Designing an antibody against an ArnR1-like winged helix-turn-helix protein

The starting design is an antibody Fv whose loops sit along one helix of its target, an ArnR1-like winged helix-turn-helix domain-containing protein from a Candidatus Bathyarchaeota archaeon. The complexes described here are computed models, and every binding outcome is a prediction drawn from them.

Target sequence: MTRRTRAEVILNILTLASNGVTKTRLMYHCNMNYMHFNRYLKELLEAELIQELKTNSAEGIIRKYKTTEKGMQLVEILRKAKEYINI

Starting design: VH: QVQLQESGPGLVKPSETLSLTCTVSGGSVTTHLMSWIRQPPGKGLEWIGYILGGRLTSYNPSLKSRVTISVDTAKNQFSLNLNSVTAADTAVYYCARSNLLQNILGRLTNAIVVWGQGTPVTVSS VL: DIVMTQSPLSLPVTPGEPASMSCRSSQSLLDSRGNNKLDWYLQKPGQSPQLLIYLASNRFSGVSDRFSGSGSGTNFTLKISRVEAEDVGVYYCMQNVQLHDTFGPGTKVDIK

Co-folded model of the target and the binder:
Amino acid sequence: MTRRTRAEVILNILTLASNGVTKTRLMYHCNMNYMHFNRYLKELLEAELIQELKTNSAEGIIRKYKTTEKGMQLVEILRKAKEYINI
Amino acid sequence: QVQLQESGPGLVKPSETLSLTCTVSGGSVTTHLMSWIRQPPGKGLEWIGYILGGRLTSYNPSLKSRVTISVDTAKNQFSLNLNSVTAADTAVYYCARSNLLQNILGRLTNAIVVWGQGTPVTVSS
Amino acid sequence: DIVMTQSPLSLPVTPGEPASMSCRSSQSLLDSRGNNKLDWYLQKPGQSPQLLIYLASNRFSGVSDRFSGSGSGTNFTLKISRVEAEDVGVYYCMQNVQLHDTFGPGTKVDIK
């Protein structure tokens, strides 16, 4: 398995979070260990590419992460970059 | 409703640096792709470059060695610096903002939606 | 890089009649997801450009249904079903499939 680039990881996280997703579900689908994932998530939150949403439920507060509009504009740029860079 | 207004000197001497500023009102300069486009007299539009989030840039390859786009978040402005200008850099300069657009099939694109009124710049001795 | 061409460069029109113009690219504007990354802009005399069409065929909000875009890959067409006086100006296509955008040279539409 080829090591993923930082750009590929960011593209994956932001794409998966486009409609809102829990941290556990996002980490599972990104196939990342806890420490690497938290480092990326912190950076994406600080850059305002992803945002934390709190939703009330019968069982309490659910925390989800959703890609911002800035984050989705970045997704489109990263898709172009991925296509520009050949194998 | 977002509005964009270019400002800067209308006359620049050859070999100097052209510096323009775009002031954003009704929105944040860091939330959308912000672009510079120019139009030489009697000619077509030429894309110069964009900046997203004050950090990620892309530039026209023919200008890349001379161009810098940057953001001043405190003033809600973004700027164009074009070094070593010649008469070929005489143009009307536009700042612009892209929006993320979606069609009925859910397909996405960044398209240039909001344009400033343009500011003429002449490069002359 | 991608070279954009437009034809005709000058298009005299008669109000009430249809008009058609083309945009061609040296490379395909299809991305890997099947999107035609081609937009159309109109610059009316003395004004800033305005977006007409995005993703080759989608009218931007507020654009008259007299305008329609079509085409795929390297060959695109913009049509005006009934030309009006306010349609005078220069029409630019622009590719945004690459990291840098490229405008075509423009088609100037004028009343005969």

Residues are numbered sequentially along each chain. The heavy chain covers target Glu69 to Ile77, surrounding Gln73 with hydrogen bonds and laying hydrophobic side chains over Leu74 and Ile77. The light chain meets the more highly charged stretch from target Glu76 to Tyr84. This design is the first reference, and any variant that improves on the reference replaces it.

Step 1 makes three heavy-chain substitutions: alanine in place of Thr30, leucine in place of Tyr50 and tyrosine in place of Asn110. The predicted outcome is a steep decline in binding. Asn110 hydrogen bonds to both the side chain and backbone of target Gln73, a role tyrosine may be too large to fill. The variant cannot be placed reliably, however, so its contacts are unknown.

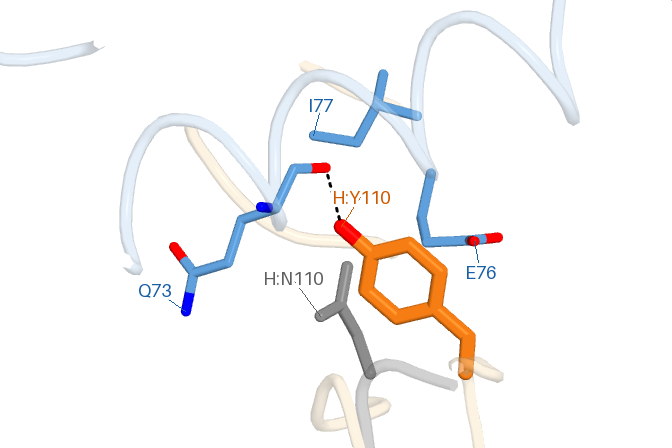
Tyrosine (orange) in place of heavy-chain Asn110 (gray), with target Gln73, Glu76 and Ile77 (blue). Here and below, any dashes link polar atoms that lie close in one sampled model; the text goes by what most predictions agree on, which may be fewer bonds.

After step 2 puts phenylalanine in place of both heavy-chain Leu33 and light-chain Asp31, predicted affinity is far lower. In the reference, the leucine's backbone bonds to target Gln73 and the aspartate lies near target Glu83. The rings may crowd these sites, but again no dependable binding geometry emerges.

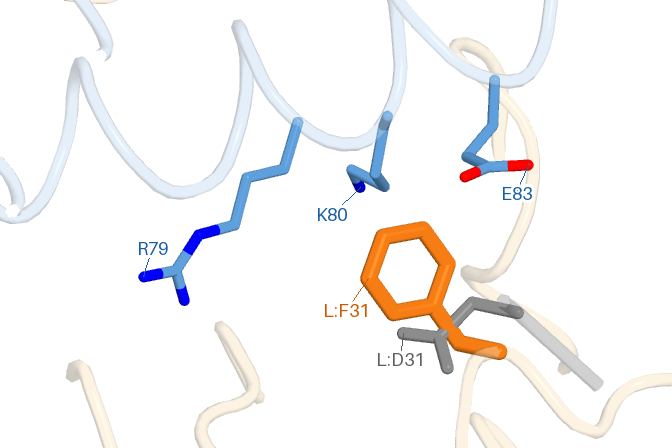
Phenylalanine in place of light-chain Asp31, with target Arg79, Lys80 and Glu83.

When step 3 models serine in place of heavy-chain Thr31 and glutamate in place of light-chain Arg33, the complex is predicted to be stabilized. The arginine faces a like charge in target Arg79, whereas glutamate forms a salt bridge with it. This reversal probably explains the gain, since serine, like threonine, only grazes the target. Heavy-chain Asn110 also gains a hydrogen bond to target Glu76. The variant becomes the reference.

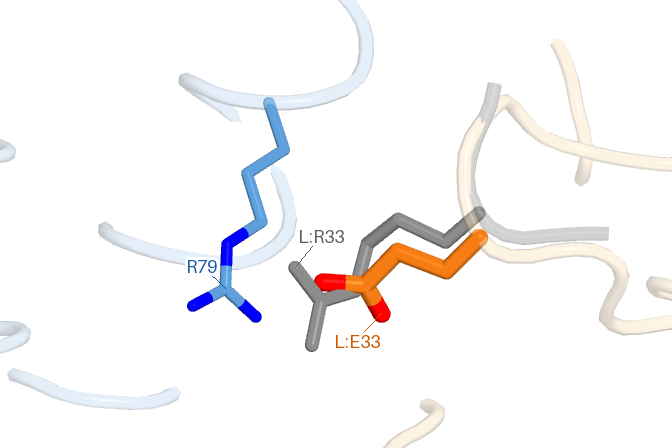
Glutamate in place of light-chain Arg33, with target Arg79.

Step 4 puts isoleucine in place of heavy-chain Thr30, aspartate in place of Tyr50 and threonine in place of Asn110. Modeled binding is on par with that of the reference, which stays. The new threonine still touches target Gln73 and bonds to Glu76, and isoleucine preserves a backbone bond to target Lys70. Aspartate gives up target Ile77, but heavy-chain Leu52 and light-chain Leu99 now reach it, perhaps compensating.

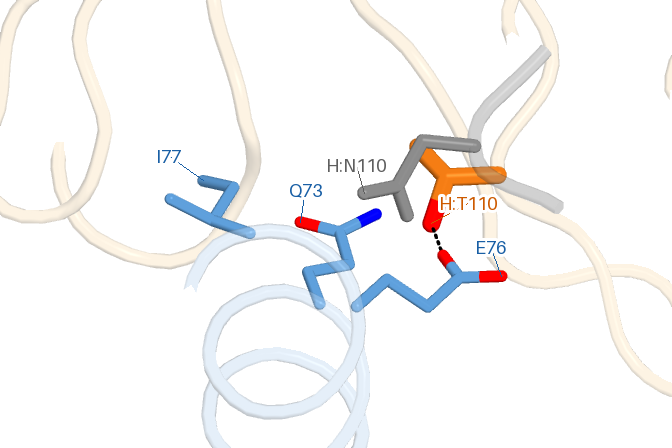
Threonine in place of heavy-chain Asn110, with target Gln73, Glu76 and Ile77.

Step 5 brings tyrosine in place of heavy-chain Gly53, leucine in place of heavy-chain Ile104 and arginine in place of light-chain Lys37. Versus the reference, this is expected to be a much weaker binder. Arginine keeps the salt bridge to target Glu76, and position 104 makes no lasting contact. Tyrosine reaches target Leu49, Lys70 and Leu74, but heavy-chain backbone bonds to target Lys70 and Gln73 disappear, suggesting that its bulk displaces the loops.

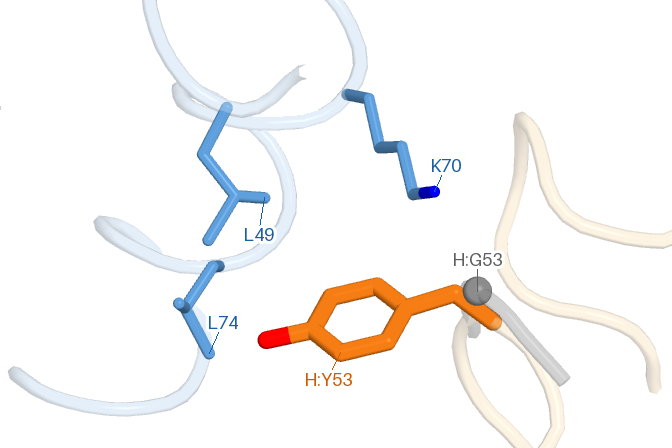
Tyrosine in place of heavy-chain Gly53, with target Leu49, Lys70 and Leu74.

Step 6 puts glycine in place of both heavy-chain Asn110 and light-chain Gln98. The computed outcome is a large decline. Position 98 only brushes target Lys80 either way, while position 110 loses its hydrogen bonds to target Gln73 and Glu76, the likelier cause.

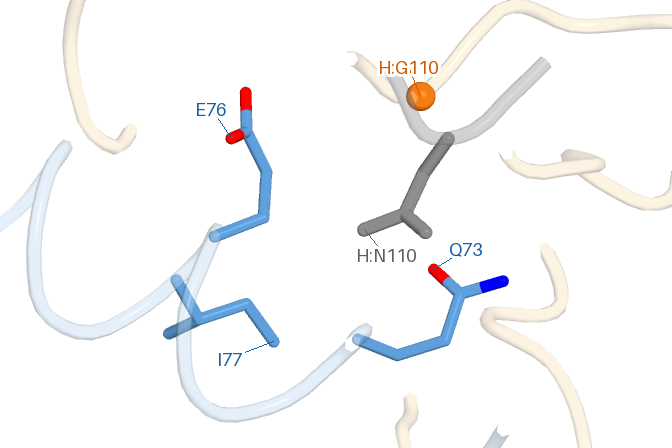
Glycine in place of heavy-chain Asn110, with target Gln73, Glu76 and Ile77.

After step 7 puts histidine in place of heavy-chain Tyr50 and isoleucine in place of Leu52, predicted affinity is lower. Isoleucine keeps leucine's contacts and adds target Ile77, but histidine scarcely reaches that residue and heavy-chain Leu56 loses it. The hydrophobic patch seems less well covered overall.

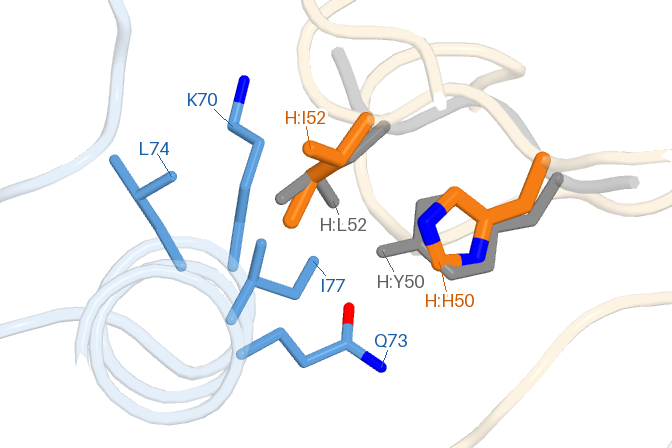
Histidine and isoleucine in place of heavy-chain Tyr50 and Leu52, with target Lys70, Gln73, Leu74 and Ile77.

When step 8 introduces glycine in place of heavy-chain Ala111 and serine in place of light-chain Asn35, the modeled complex is stabilized. Neither position holds the target before or after, so direct contacts do not explain the gain. The loops may settle differently, since heavy-chain Leu108 now rests against target Glu76 and the light-chain Gln98 backbone bonds to target Lys80. Both substitutions are carried forward.

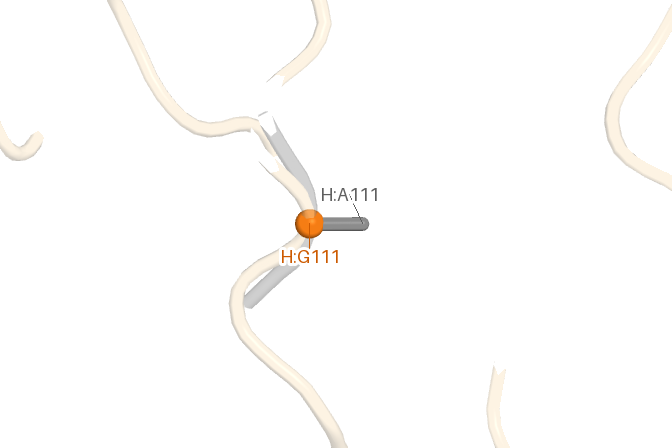
Glycine in place of heavy-chain Ala111, with no target residue near enough to draw.

In step 9, with aspartate in place of heavy-chain Tyr50 and threonine in place of Leu52, predicted binding is far worse than that of the reference. The original pair covers target Lys70, Leu74 and Ile77, and the variant finds no convincing fit. The same aspartate is tolerated in step 4, where Leu52 remains, so losing both hydrophobic side chains may be too much.

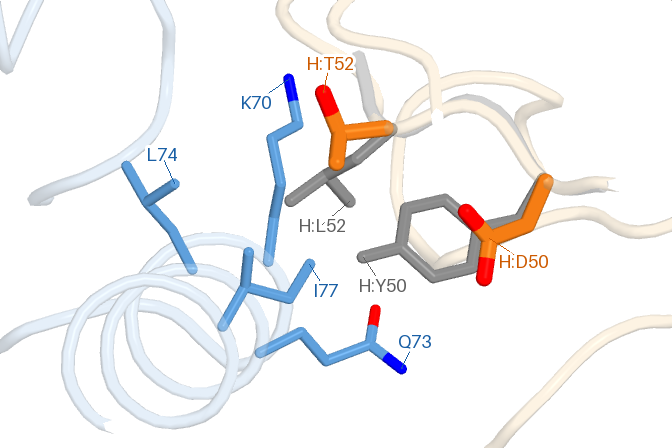
Aspartate and threonine in place of heavy-chain Tyr50 and Leu52, laid onto the reference pose, with target Lys70, Gln73, Leu74 and Ile77.

Step 10 puts arginine in place of heavy-chain Met34, isoleucine in place of Arg55 and valine in place of Ser58. Versus the reference, this is predicted to be the stronger binder. Arg55 has no stable partner on the target, whereas isoleucine lies against target Leu49 and Leu74, and the heavy-chain Gly53 backbone gains a bond to target Lys70. Wider hydrophobic coverage is the plausible cause, as positions 34 and 58 remain unengaged. All three substitutions enter the reference.

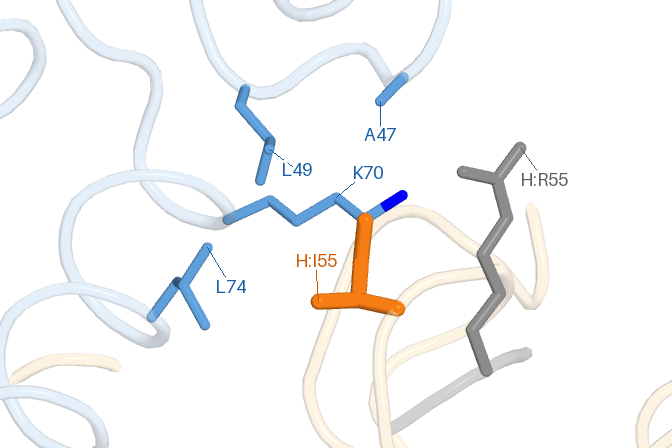
Isoleucine in place of heavy-chain Arg55, with target Ala47, Leu49, Lys70 and Leu74.

Step 11 makes two heavy-chain substitutions: alanine in place of Gly53 and isoleucine in place of Leu100. The predicted outcome is essentially no change, and the reference stays. Alanine preserves the backbone bond to target Lys70, while isoleucine retains target Glu69, Met72 and Gln73 and adds Glu76. Both sites appear to accept modest changes of shape.

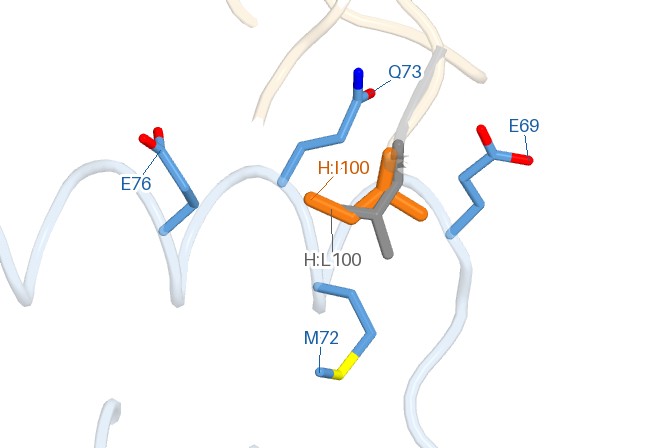
Isoleucine in place of heavy-chain Leu100, with target Glu69, Met72, Gln73 and Glu76.

After step 12 puts serine in place of heavy-chain Asn110 and threonine in place of light-chain Ser32, computed affinity is lower. Threonine keeps the existing bonds to target Glu83. The new serine, though polar, seems too short to reproduce asparagine's bonds to target Gln73 and Glu76, and heavy-chain bonds to target Glu69 and Lys70 also lapse.

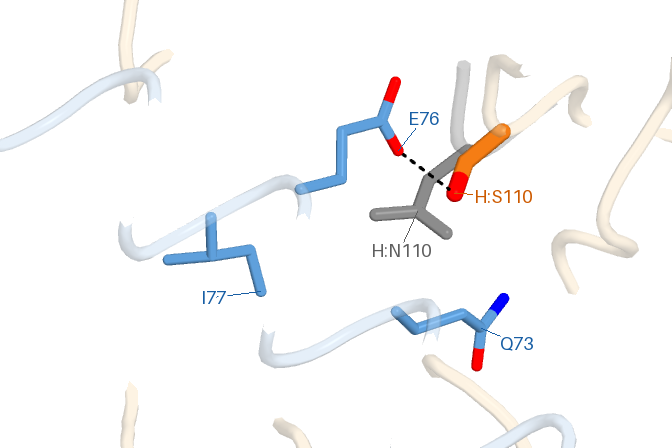
Serine in place of heavy-chain Asn110, with target Gln73, Glu76 and Ile77.

In step 13, with arginine in place of both heavy-chain His32 and light-chain Ser32, predicted binding is on par with that of the reference. The heavy-chain arginine turns a hydrogen bond with target Glu69 into a salt bridge. The light-chain arginine loses serine's side-chain bond to target Glu83 and forms no bridge. The effects may cancel, and neither substitution is kept.

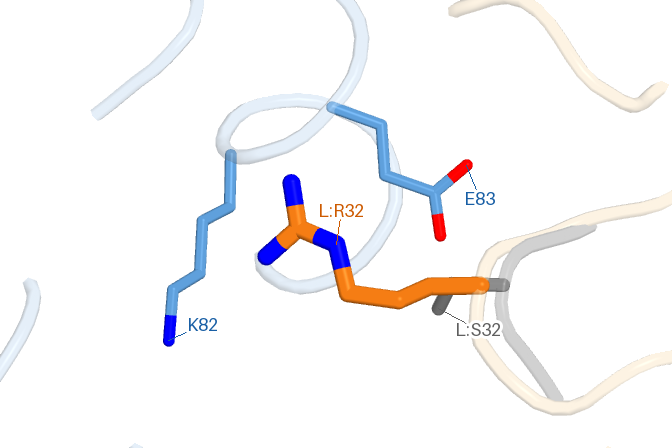
Arginine in place of light-chain Ser32, with target Lys82 and Glu83.

Step 14 puts tryptophan in place of heavy-chain Tyr50 and tyrosine in place of Asn110. Versus the reference, the variant is expected to bind much more weakly. Tryptophan still covers target Ile77, but the new tyrosine leans on target Glu76 and Lys80 and makes none of asparagine's hydrogen bonds. Bulk appears to be a poor replacement for that polar network.

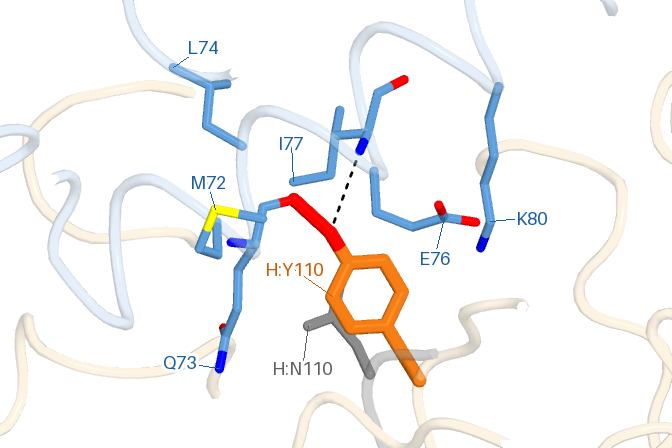
Tyrosine in place of heavy-chain Asn110, with target residues including Gln73, Glu76 and Lys80.

When step 15 models phenylalanine in place of heavy-chain Leu33 and leucine in place of light-chain Ser32, the complex is predicted to be greatly destabilized. The ring presses against target Gln73 and Ile77, while heavy-chain Tyr50 loses Ile77 and heavy-chain Leu100 loses its bond to target Glu69. The new leucine also forfeits a bond to target Glu83. That loss is tolerated in step 13, so crowding by phenylalanine, also present in step 2, is the stronger suspect.

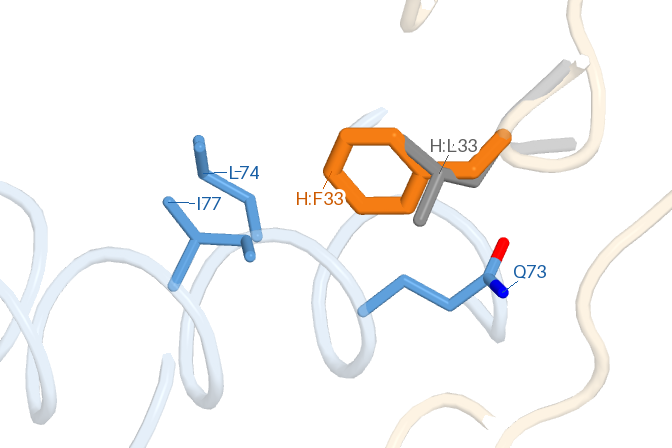
Phenylalanine in place of heavy-chain Leu33, with target Gln73, Leu74 and Ile77.

Step 16 puts tryptophan in place of both heavy-chain Leu52 and light-chain Glu33, and histidine in place of heavy-chain Asn99. The predicted outcome is a sharp decline. The salt bridge to target Arg79 gives way to simple contact, while position 99 remains peripheral. Heavy-chain Trp52 touches more of the target than leucine does, but may push its neighbors away: heavy-chain Thr30 and Gly53 lose their bonds to target Lys70, and heavy-chain Leu33 loses target Ile77.

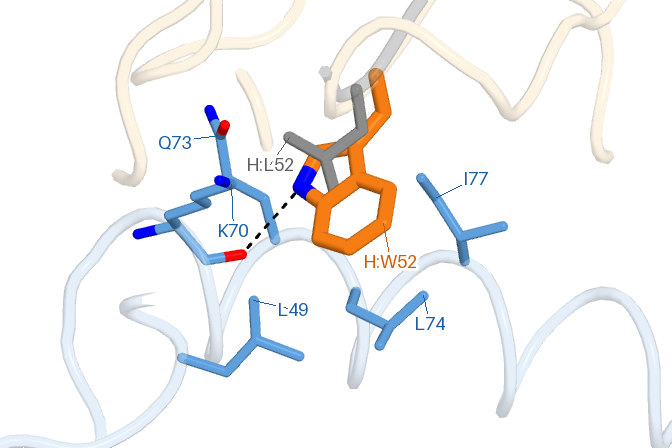
Tryptophan in place of heavy-chain Leu52, with target Leu49, Lys70, Gln73, Leu74 and Ile77.

The best design is therefore that of step 10, predicted to bind far better than the start. It carries heavy-chain Ser31, Arg34, Ile55, Val58 and Gly111, with light-chain Glu33 and Ser35.

Final design: VH: QVQLQESGPGLVKPSETLSLTCTVSGGSVTSHLRSWIRQPPGKGLEWIGYILGGILTVYNPSLKSRVTISVDTAKNQFSLNLNSVTAADTAVYYCARSNLLQNILGRLTNGIVVWGQGTPVTVSS VL: DIVMTQSPLSLPVTPGEPASMSCRSSQSLLDSEGSNKLDWYLQKPGQSPQLLIYLASNRFSGVSDRFSGSGSGTNFTLKISRVEAEDVGVYYCMQNVQLHDTFGPGTKVDIK

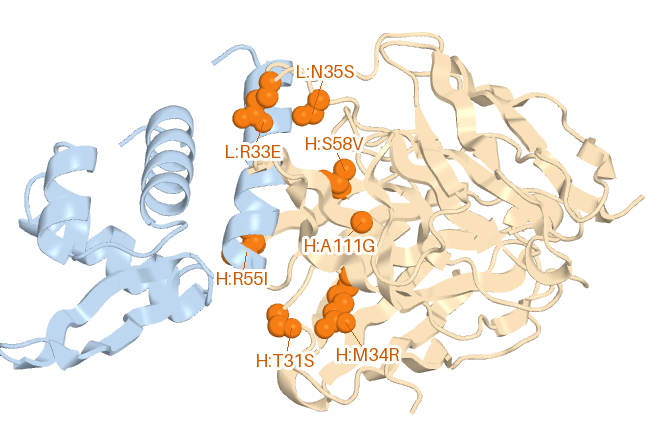
The final complex, with the target pale blue, the binder pale orange and side chains that differ from the start as orange spheres.

Against this target, the predictions favor a compact hydrogen-bonding side chain at heavy-chain position 110, facing target Gln73 and Glu76. Asparagine serves and threonine appears acceptable, whereas variants with glycine, serine or tyrosine fare worse. Beside it, they favor hydrophobic cover for target Leu49, Leu74 and Ile77, supplied by heavy-chain Leu33, Tyr50, Leu52, Ile55 and Leu56. Light-chain Glu33, Lys37 and Ser32 provide complementary partners for target Arg79, Glu76 and Glu83, respectively.

Because the substitutions come in groups, these individual preferences are inferences. Taken together, the predictions disfavor a positive charge facing target Arg79, polar replacements for heavy-chain Tyr50 and Leu52 at once, and large rings at heavy-chain positions 33, 52, 53 and 110, where new contacts come at the expense of existing hydrogen bonds.